# Reading a MarR minibinder, side chain by side chain

The target was a MarR-family DNA-binding transcriptional regulator from Allokutzneria, or possibly one domain of it. Its binding site was built mostly from helices, with a mix of nonpolar and charged side chains.

Target sequence: MASGEKQVDPGFGLDMSEGGMRLAMCGRALSAATVMFHTAVADRMGLSVTDHKCLDLARRAEGPVTAGRIAELSGLSTGAVTGVIDRLERAKFVRRVRDPHDRRKVLVEVLPKDSDEYSWMFQGLRDACERAVREHGAEEIELIISYLTRMTETLHRETKRLQEHKNG

The binder was a 67-residue miniprotein with three helices.

Starting sequence: SESFSDFEFARELRTGFIFLGALGELVLAANGVPVDFEELESLAEFLDPEDQETYRALVEEIRRIAQ

Structure prediction before any mutation:
């Protein structure tokens, strides 16, 4: 380590105290843990992350959906989505059905296996989160909310600033 | 609690925690801490489409600061 390590001006205006640095590290760790959890969920269901995402999009729809709609929502090509639907159908998470009002339309319907398998995995997460909240006093919770709210406002302002300049 | 409600809860946490992580990376980059951009960029796949554009713009800002 060079003794002349610079006192770097951050350039972005985020020169943080030791506490701020610790909070940033917590954000990094929480994001990583979140990804690990959701990857484990997909693995437990025998699905790739992409397959699980498309299943989630179909689950959120109000009723059965077309492959084209899933492609729109996922950003995948219709060919890629067809492959995903084939895998999901083979694994019995979805089935293809005909629209009763237009038999030329083929829709994707989520099957009970999806609800049966994913429900228990998320119930434990919810219970743990609720316990963590109950283990804190109201002032502590309000402080956490205040921090997250301020960060949200910061991102909104920085987003507007980038959009108004229109220079990439 | 209902299974539908538990799923929505987990999804909201996922989105919130991923963005909180990106904000953390922004702060870390501004203070000279190394950022793993391959990993950071891969997290967009865990976000709903409506959030991906915002997230990718944030990652590009983090990259600019890290340079």
């Amino acid at each position: 380590m060079a003794s002349g390590e610079k006192q770097v001006d951050p350039g972005f205006g985020l020169d943080m105290s030791e506490g701020g640095m610790r909070l940033a590290m917590c954000g990094r760790a929480l994001s990583a843990a979140t990804v690990m959890f959701h990857t484990a969920v997909a693995d437990r269901m025998g699905l790739s992350v992409t397959d699980h995402k498309c299943l989630d999009l179909a689950r959120r729809a109000e009723g059965p959906v077309t492959a084209g709609r899933i492609a729109e929502l996922s950003g995948l090509s219709t060919g890629a989505v067809t492959g995903v639907i084939d895998r999901l159908e083979r694994a019995k998470f979805v089935r293809r059905v005909r629209d009763p009002h237009d038999r030329r339309k083929v829709l994707v319907e989520v099957l009970p296996k999806d609800s049966d398998e994913y429900s228990w995995m998320f119930q434990g997460l919810r219970d743990a989160c609720e316990r963590a909240v109950r283990e804190h006093g109201a002032e502590e919770i309000e402080l956490i909310i205040s921090y997250l709210t301020r960060m949200t406002e910061t991102l909104h302002r920085e987003t507007k600033r980038l959009q108004e300049h229109k220079n990439g | 609690s209902e299974s539908f409600s538990d799923f929505e809860f987990a999804r909201e946490l996922r989105t919130g925690f991923i963005f909180l992580g990106a904000l953390g990376e922004l702060v870390l980059a501004a203070n000279g801490v190394p950022v793993d951009f391959e990993e950071l960029e891969s997290l967009a796949e865990f976000l709903d489409p409506e959030d991906q554009e915002t997230y990718r713009a944030l990652v590009e800002e983090i990259r600019r600061i890290a340079q």

No experiments stand behind these structures and outcomes; all are computed predictions. Each mutant was made from the best design so far, the current lead, and compared with it. Target residues are always labelled as such, and the rest belong to the binder.

## 1. F7Y and R64T

Where F7Y and R64T were made, predicted affinity climbed, and this mutant became the current lead. In helix 1, F7 had rested against target R59 and F122. Tyrosine kept those contacts and added hydrogen bonds to target D56 and R59, plausibly suiting a spot where nonpolar and charged surfaces meet. Position 64, in helix 3, made no steady contact either way, so Y7 seemed the likelier contributor, though neither replacement was tested alone.

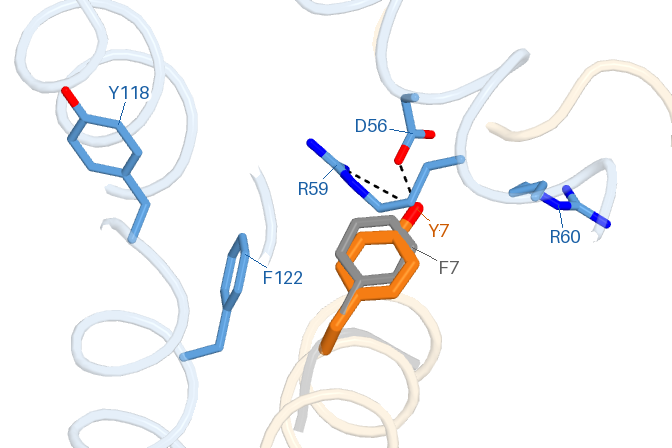
F7Y near target D56, R59 and F122, with the old side chain gray, the new one orange and target residues blue. These views use one predicted model apiece and draw its polar contacts as dashes; the discussion ignores those that don't recur across predictions.

## 2. E25H and E61D

With E25H and E61D, binding was expected to decrease, so the current lead stayed. In helix 1, H25 still touched target R28 but lacked glutamate's salt bridge, and the backbone hydrogen bond from P34 to that arginine also disappeared. Position 61 in helix 3 met target L162 with either acid, which pointed to the lost charge at 25 without proving it responsible.

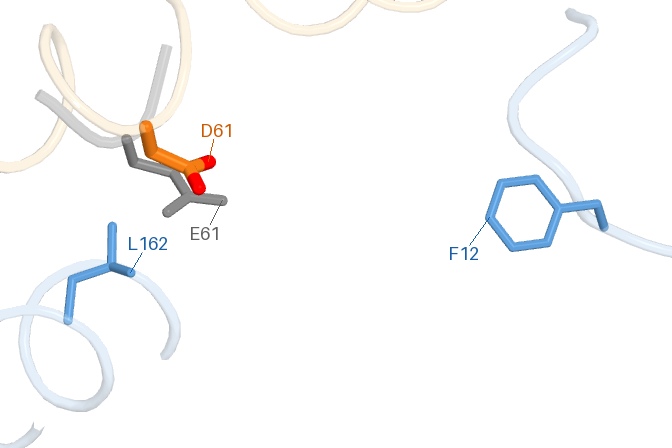
E61D beside target F12 and L162.

## 3. R14Y

Predicted affinity for R14Y was compromised, and the replacement was dropped. R14, in helix 1, had lain against target T34 and H38 while forming a salt bridge with target D56. Tyrosine kept the packing and reached target F37, but gave up the bridge. A bulky, rigid ring may have been a poor match for this partly polar patch.

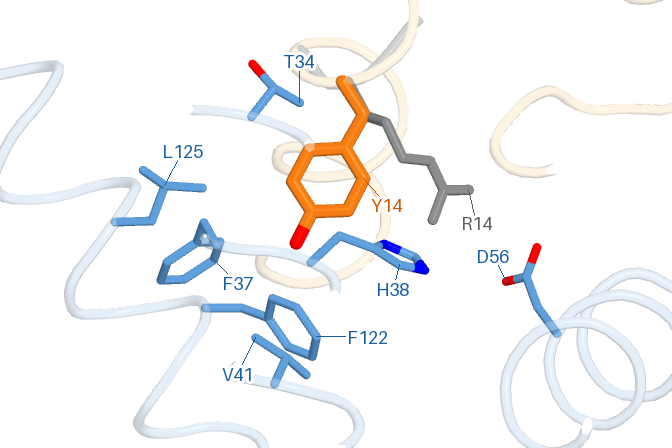
R14Y among target T34, F37, H38 and D56.

## 4. V27I

When V27I was introduced, modelled binding was essentially unchanged, and the current lead kept valine. This helix 1 position held on to target A24 while trading target L14 for target M16. Apparently either branched, nonpolar side chain could serve here.

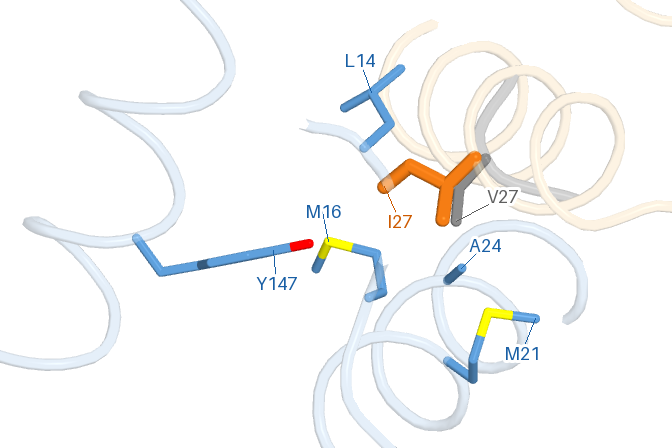
V27I with target L14, M16 and A24.

## 5. F9L

F9L was a predicted loss for binding and was set aside. From helix 1, F9 had spanned target R126 and C129, whereas leucine touched only the arginine. The smaller side chain probably lacked the ring's reach, and a new contact between Y7 and target Y118 did not make up the difference.

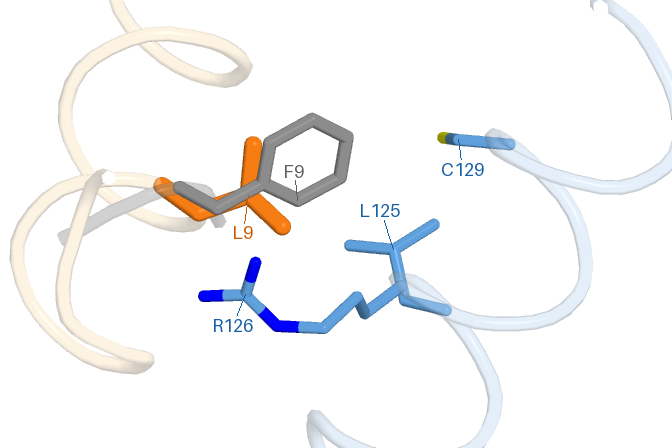
F9L near target L125, R126 and C129.

## 6. L28K

Where L28K was made, computed affinity fell steeply, so leucine stayed. L28, in helix 1, had nestled against target A24, M25 and R28, but lysine found no steady partner. P34 also lost its backbone hydrogen bond to target R28, although E39 gained a salt bridge there. The likely problem was a positive charge placed on a greasy patch beside an arginine.

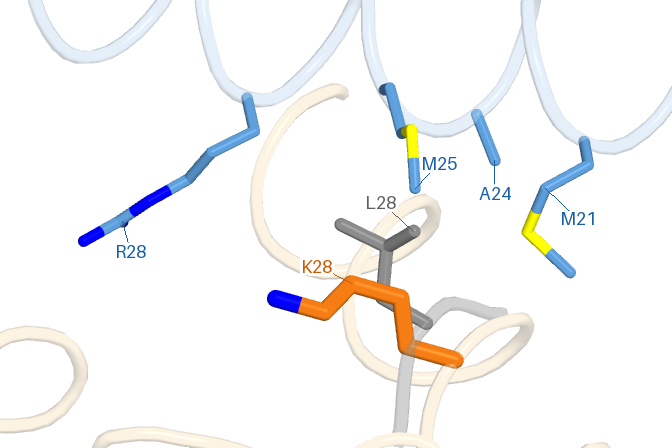
L28K with target M21, A24, M25 and R28.

## 7. L43K

Once L43K was in place, binding was expected to increase, and the mutant became the current lead. Like the leucine before it, this helix 2 lysine leaned on target V35, but it also formed a hydrogen bond with target S31. Lysine's hydrocarbon stem can preserve packing while its tip reaches a polar partner, which probably explained the gain.

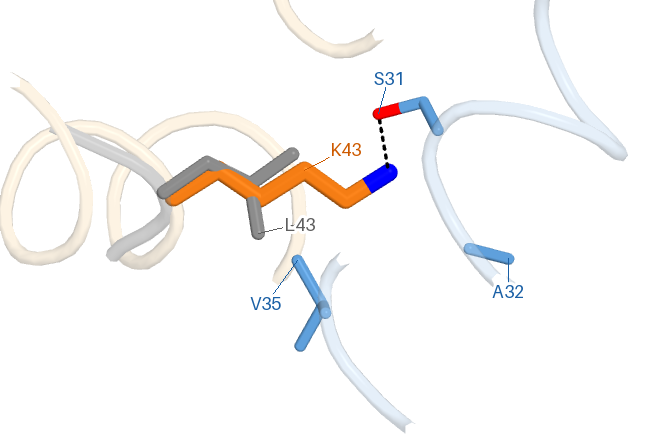
L43K beside target S31, A32 and V35.

## 8. P49R

Predicted affinity for P49R was unaltered, and the current lead kept proline. In helix 3, P49 had touched target L73 and S74. Arginine contacted target G75 and made a backbone-to-backbone hydrogen bond with target L73. Elsewhere, L13 parted from target L125 and L26 from target F12, so gains and losses may have cancelled.

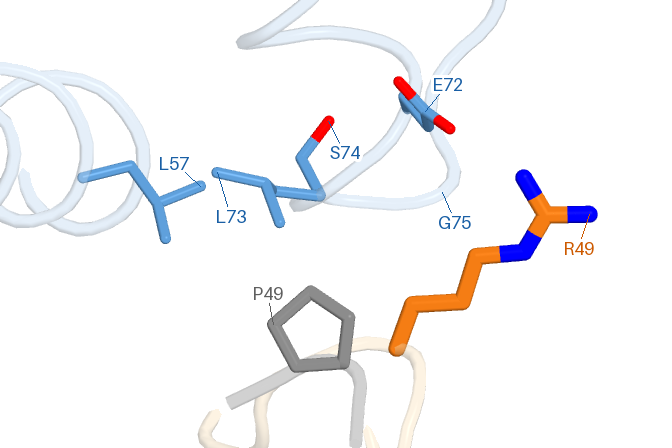
P49R near target L73, S74 and G75.

## 9. N31R and K43L

When N31R and K43L were introduced, modelled binding was greatly weakened, and neither was kept. In helix 1, R31 retained asparagine's contact with target M21 and added a hydrogen bond to the backbone of target M16. K43L undid an earlier gain, removing the hydrogen bond to target S31. That reversal probably contributed, but the share due to the larger side chain at 31 could not be separated.

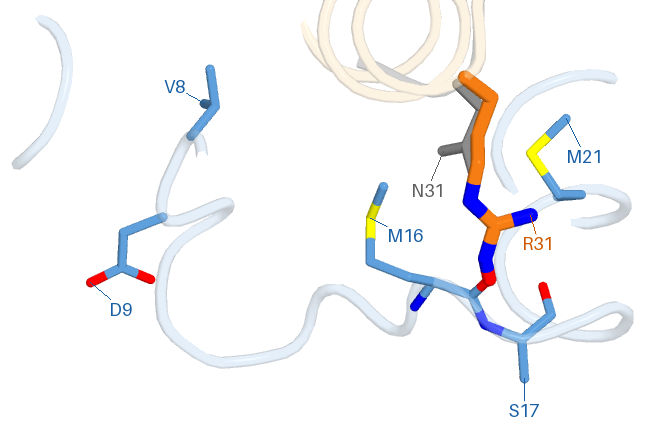
N31R with target M16, S17 and M21.

## 10. R11E and R14S

Together, R11E and R14S were binding-neutral in the predictions and were not carried forward. In helix 1, R11 had paired with target D56 while sitting close to the like charge of target R60. Glutamate inverted the arrangement, pairing with target K53 and R60 but lying near target D56. S14 hydrogen-bonded to target H38 and gave up arginine's contact with target T34. One electrostatic compromise seemed to have replaced another.

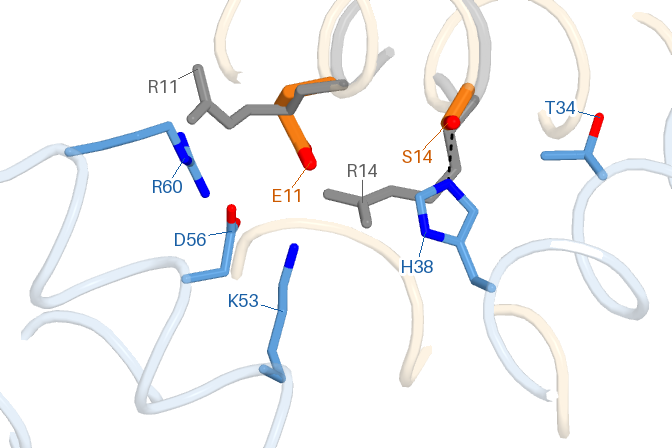
R11E and R14S among target T34, H38, K53, D56 and R60.

## 11. S3R

Where S3R was made, predicted affinity was preserved, and the current lead stood. Neither serine nor arginine engaged the target steadily from this loop near the N terminus, so the added charge presumably had little to act on.

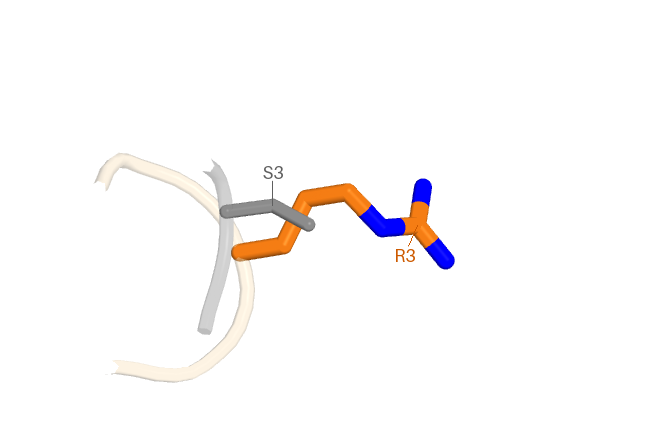
S3R, with no target residue close enough to be drawn.

## 12. F9M and D48A

With F9M and D48A, binding was expected to decrease, and both were discarded. Methionine, like leucine earlier, kept target R126 but missed target C129. In the loop after helix 2, A48 touched target R60 without aspartate's salt bridge. D6 and L20 also lost packing contacts. Either replacement could have been costly, one by removing a ring and the other a charge.

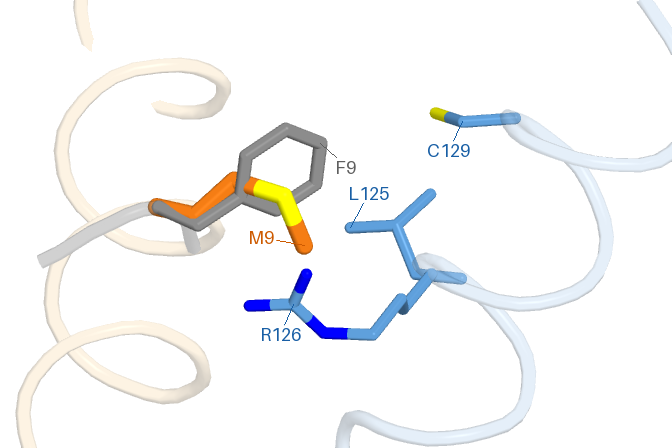
F9M beside target L125, R126 and C129.

## 13. A10H and V33F

Computed affinity for A10H with V33F was severely compromised, leaving the current lead in place. In helix 1, A10 had sat against target F122, and histidine reached target L125 as well. The loop residue V33 had only grazed target M21 and R28, whereas phenylalanine pressed against target M21 and M25. These added contacts did not explain the drop, though crowding at either position was possible.

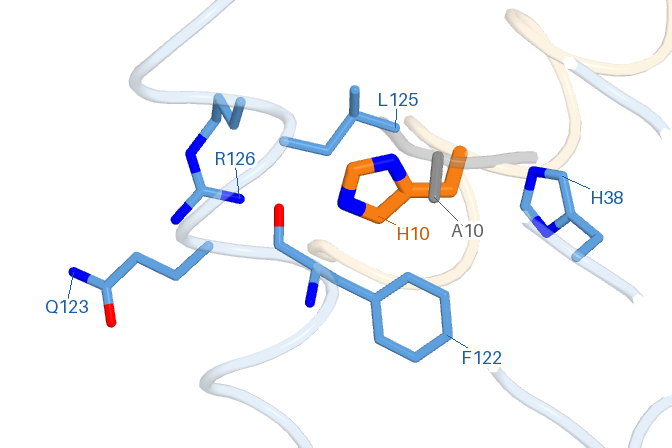
A10H among target H38, F122, L125 and R126.

## 14. F4L and R11S

When F4L and R11S were introduced, predicted binding improved, and both joined the current lead. Loop position 4 kept its backbone hydrogen bond to target R126. S11 gave up the salt bridge to target D56 but hydrogen-bonded to target R60, where arginine had presented a like charge. Relieving that repulsion may have helped, although R14 now lay near target R60 and a contribution from L4 could not be excluded.

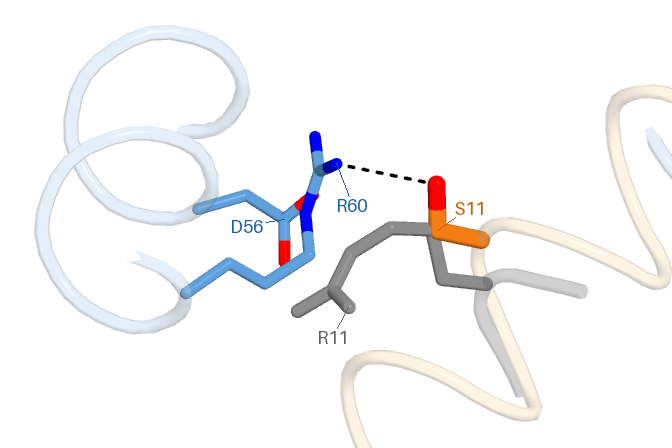
R11S with target D56 and R60.

## 15. E25R and A30T

E25R with A30T was a large predicted loss for binding, and the pair was rejected. R25 turned the salt bridge with target R28 into a meeting of positive charges. L28 slipped away from target M25 and R28, and P34 lost its backbone hydrogen bond. Position 30, also in helix 1, had no steady contact before or after, making the charge reversal the more plausible cause.

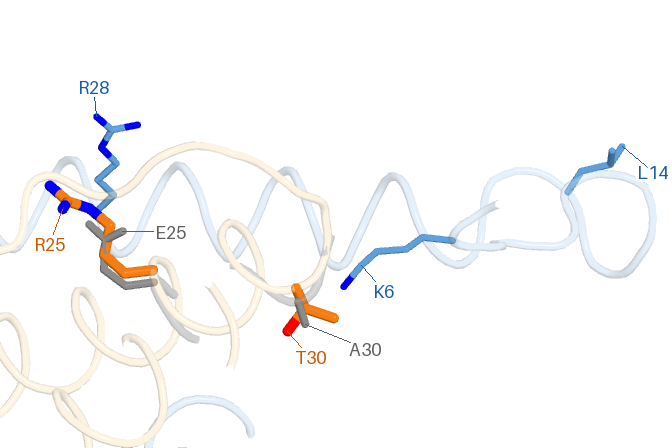
E25R and A30T with target K6, L14 and R28.

## 16. G24I

Once G24I was made, binding was expected to decrease sharply, so glycine stayed. G24, in helix 1, had just brushed target A24. The mutant could not be placed reliably on the target, leaving its contacts unknown. One reading was that the helices approached too closely here to admit a branched side chain.

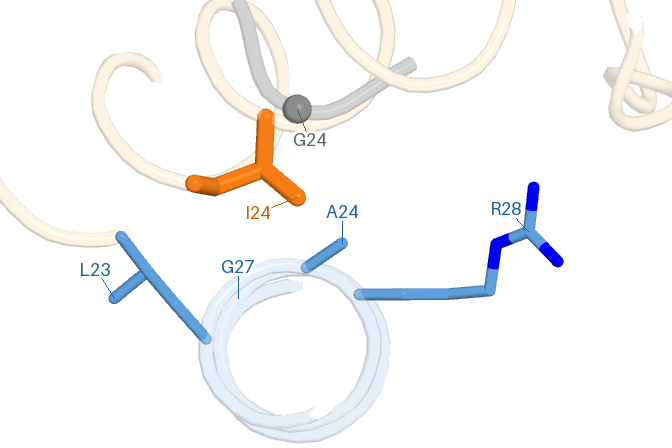
G24I near target L23, A24, G27 and R28.

## 17. P49R

Predicted affinity for P49R, now on a current lead carrying L4 and S11, was improved, and the replacement was kept. Proline had touched target L73 and S74. Arginine lay along target E72, L73 and G75 and again made the backbone hydrogen bond to target L73, plausibly using the amide hydrogen that proline lacks. Compared with mutant 8, the packing was broader and no contacts were lost elsewhere, which may explain the different outcome.

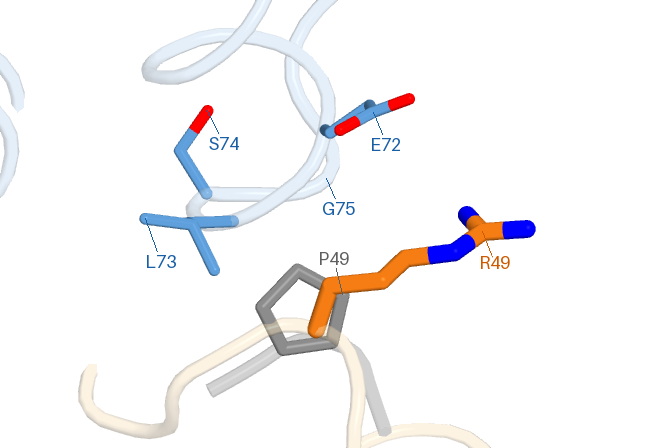
P49R alongside target E72, L73, S74 and G75.

## The final design

Mutant 17 was the best overall, carrying F4L, F7Y, R11S, L43K, P49R and R64T. Its predicted binding was far better than that of the starting design, and its interface was modelled with confidence.

Final sequence: SESLSDYEFASELRTGFIFLGALGELVLAANGVPVDFEELESKAEFLDREDQETYRALVEEIRTIAQ

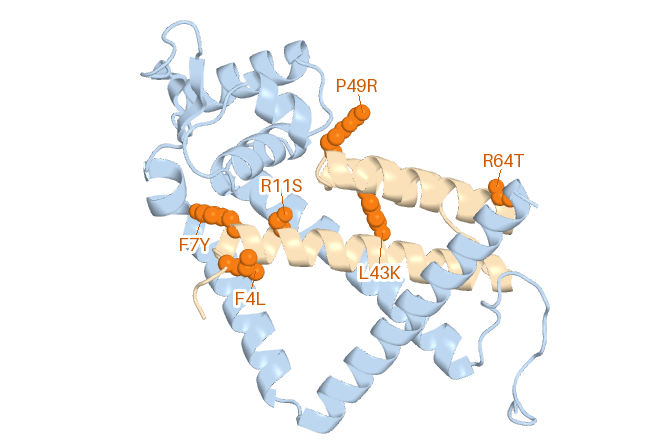
The final complex, with the target pale blue, the binder pale orange and side chains that differ from the start as orange spheres.

## What this target wants from a binder

The predictions favored a largely nonpolar face on helix 1, which carried most of the interface. F9 covered target R126 and C129, L28 fitted the patch around target A24 and M25, and either valine or isoleucine served at 27. The best designs kept G24 and A10 small, although position 10 was only changed as part of a pair.

Around that face, the models favored side chains matched to polar neighbors. These included acids at 25 and 48 for target R28 and R60, respectively, and lysine at 43 to span target V35 and S31. Tyrosine at 7 and serine at 11 suited the region near target R59 and R60, though each arrived with another replacement and the Y7 hydrogen bonds did not persist in the final model. Arginine at 49 helped in only one of the two backgrounds tried, so a neutral replacement can deserve a second look.

The predictions argued against positive charge at 25 or 28, bulk at 24, tyrosine at 14 and removing the ring at 9. They also disfavored enlarging positions 10 and 33 together, even though that mutant touched more of the target.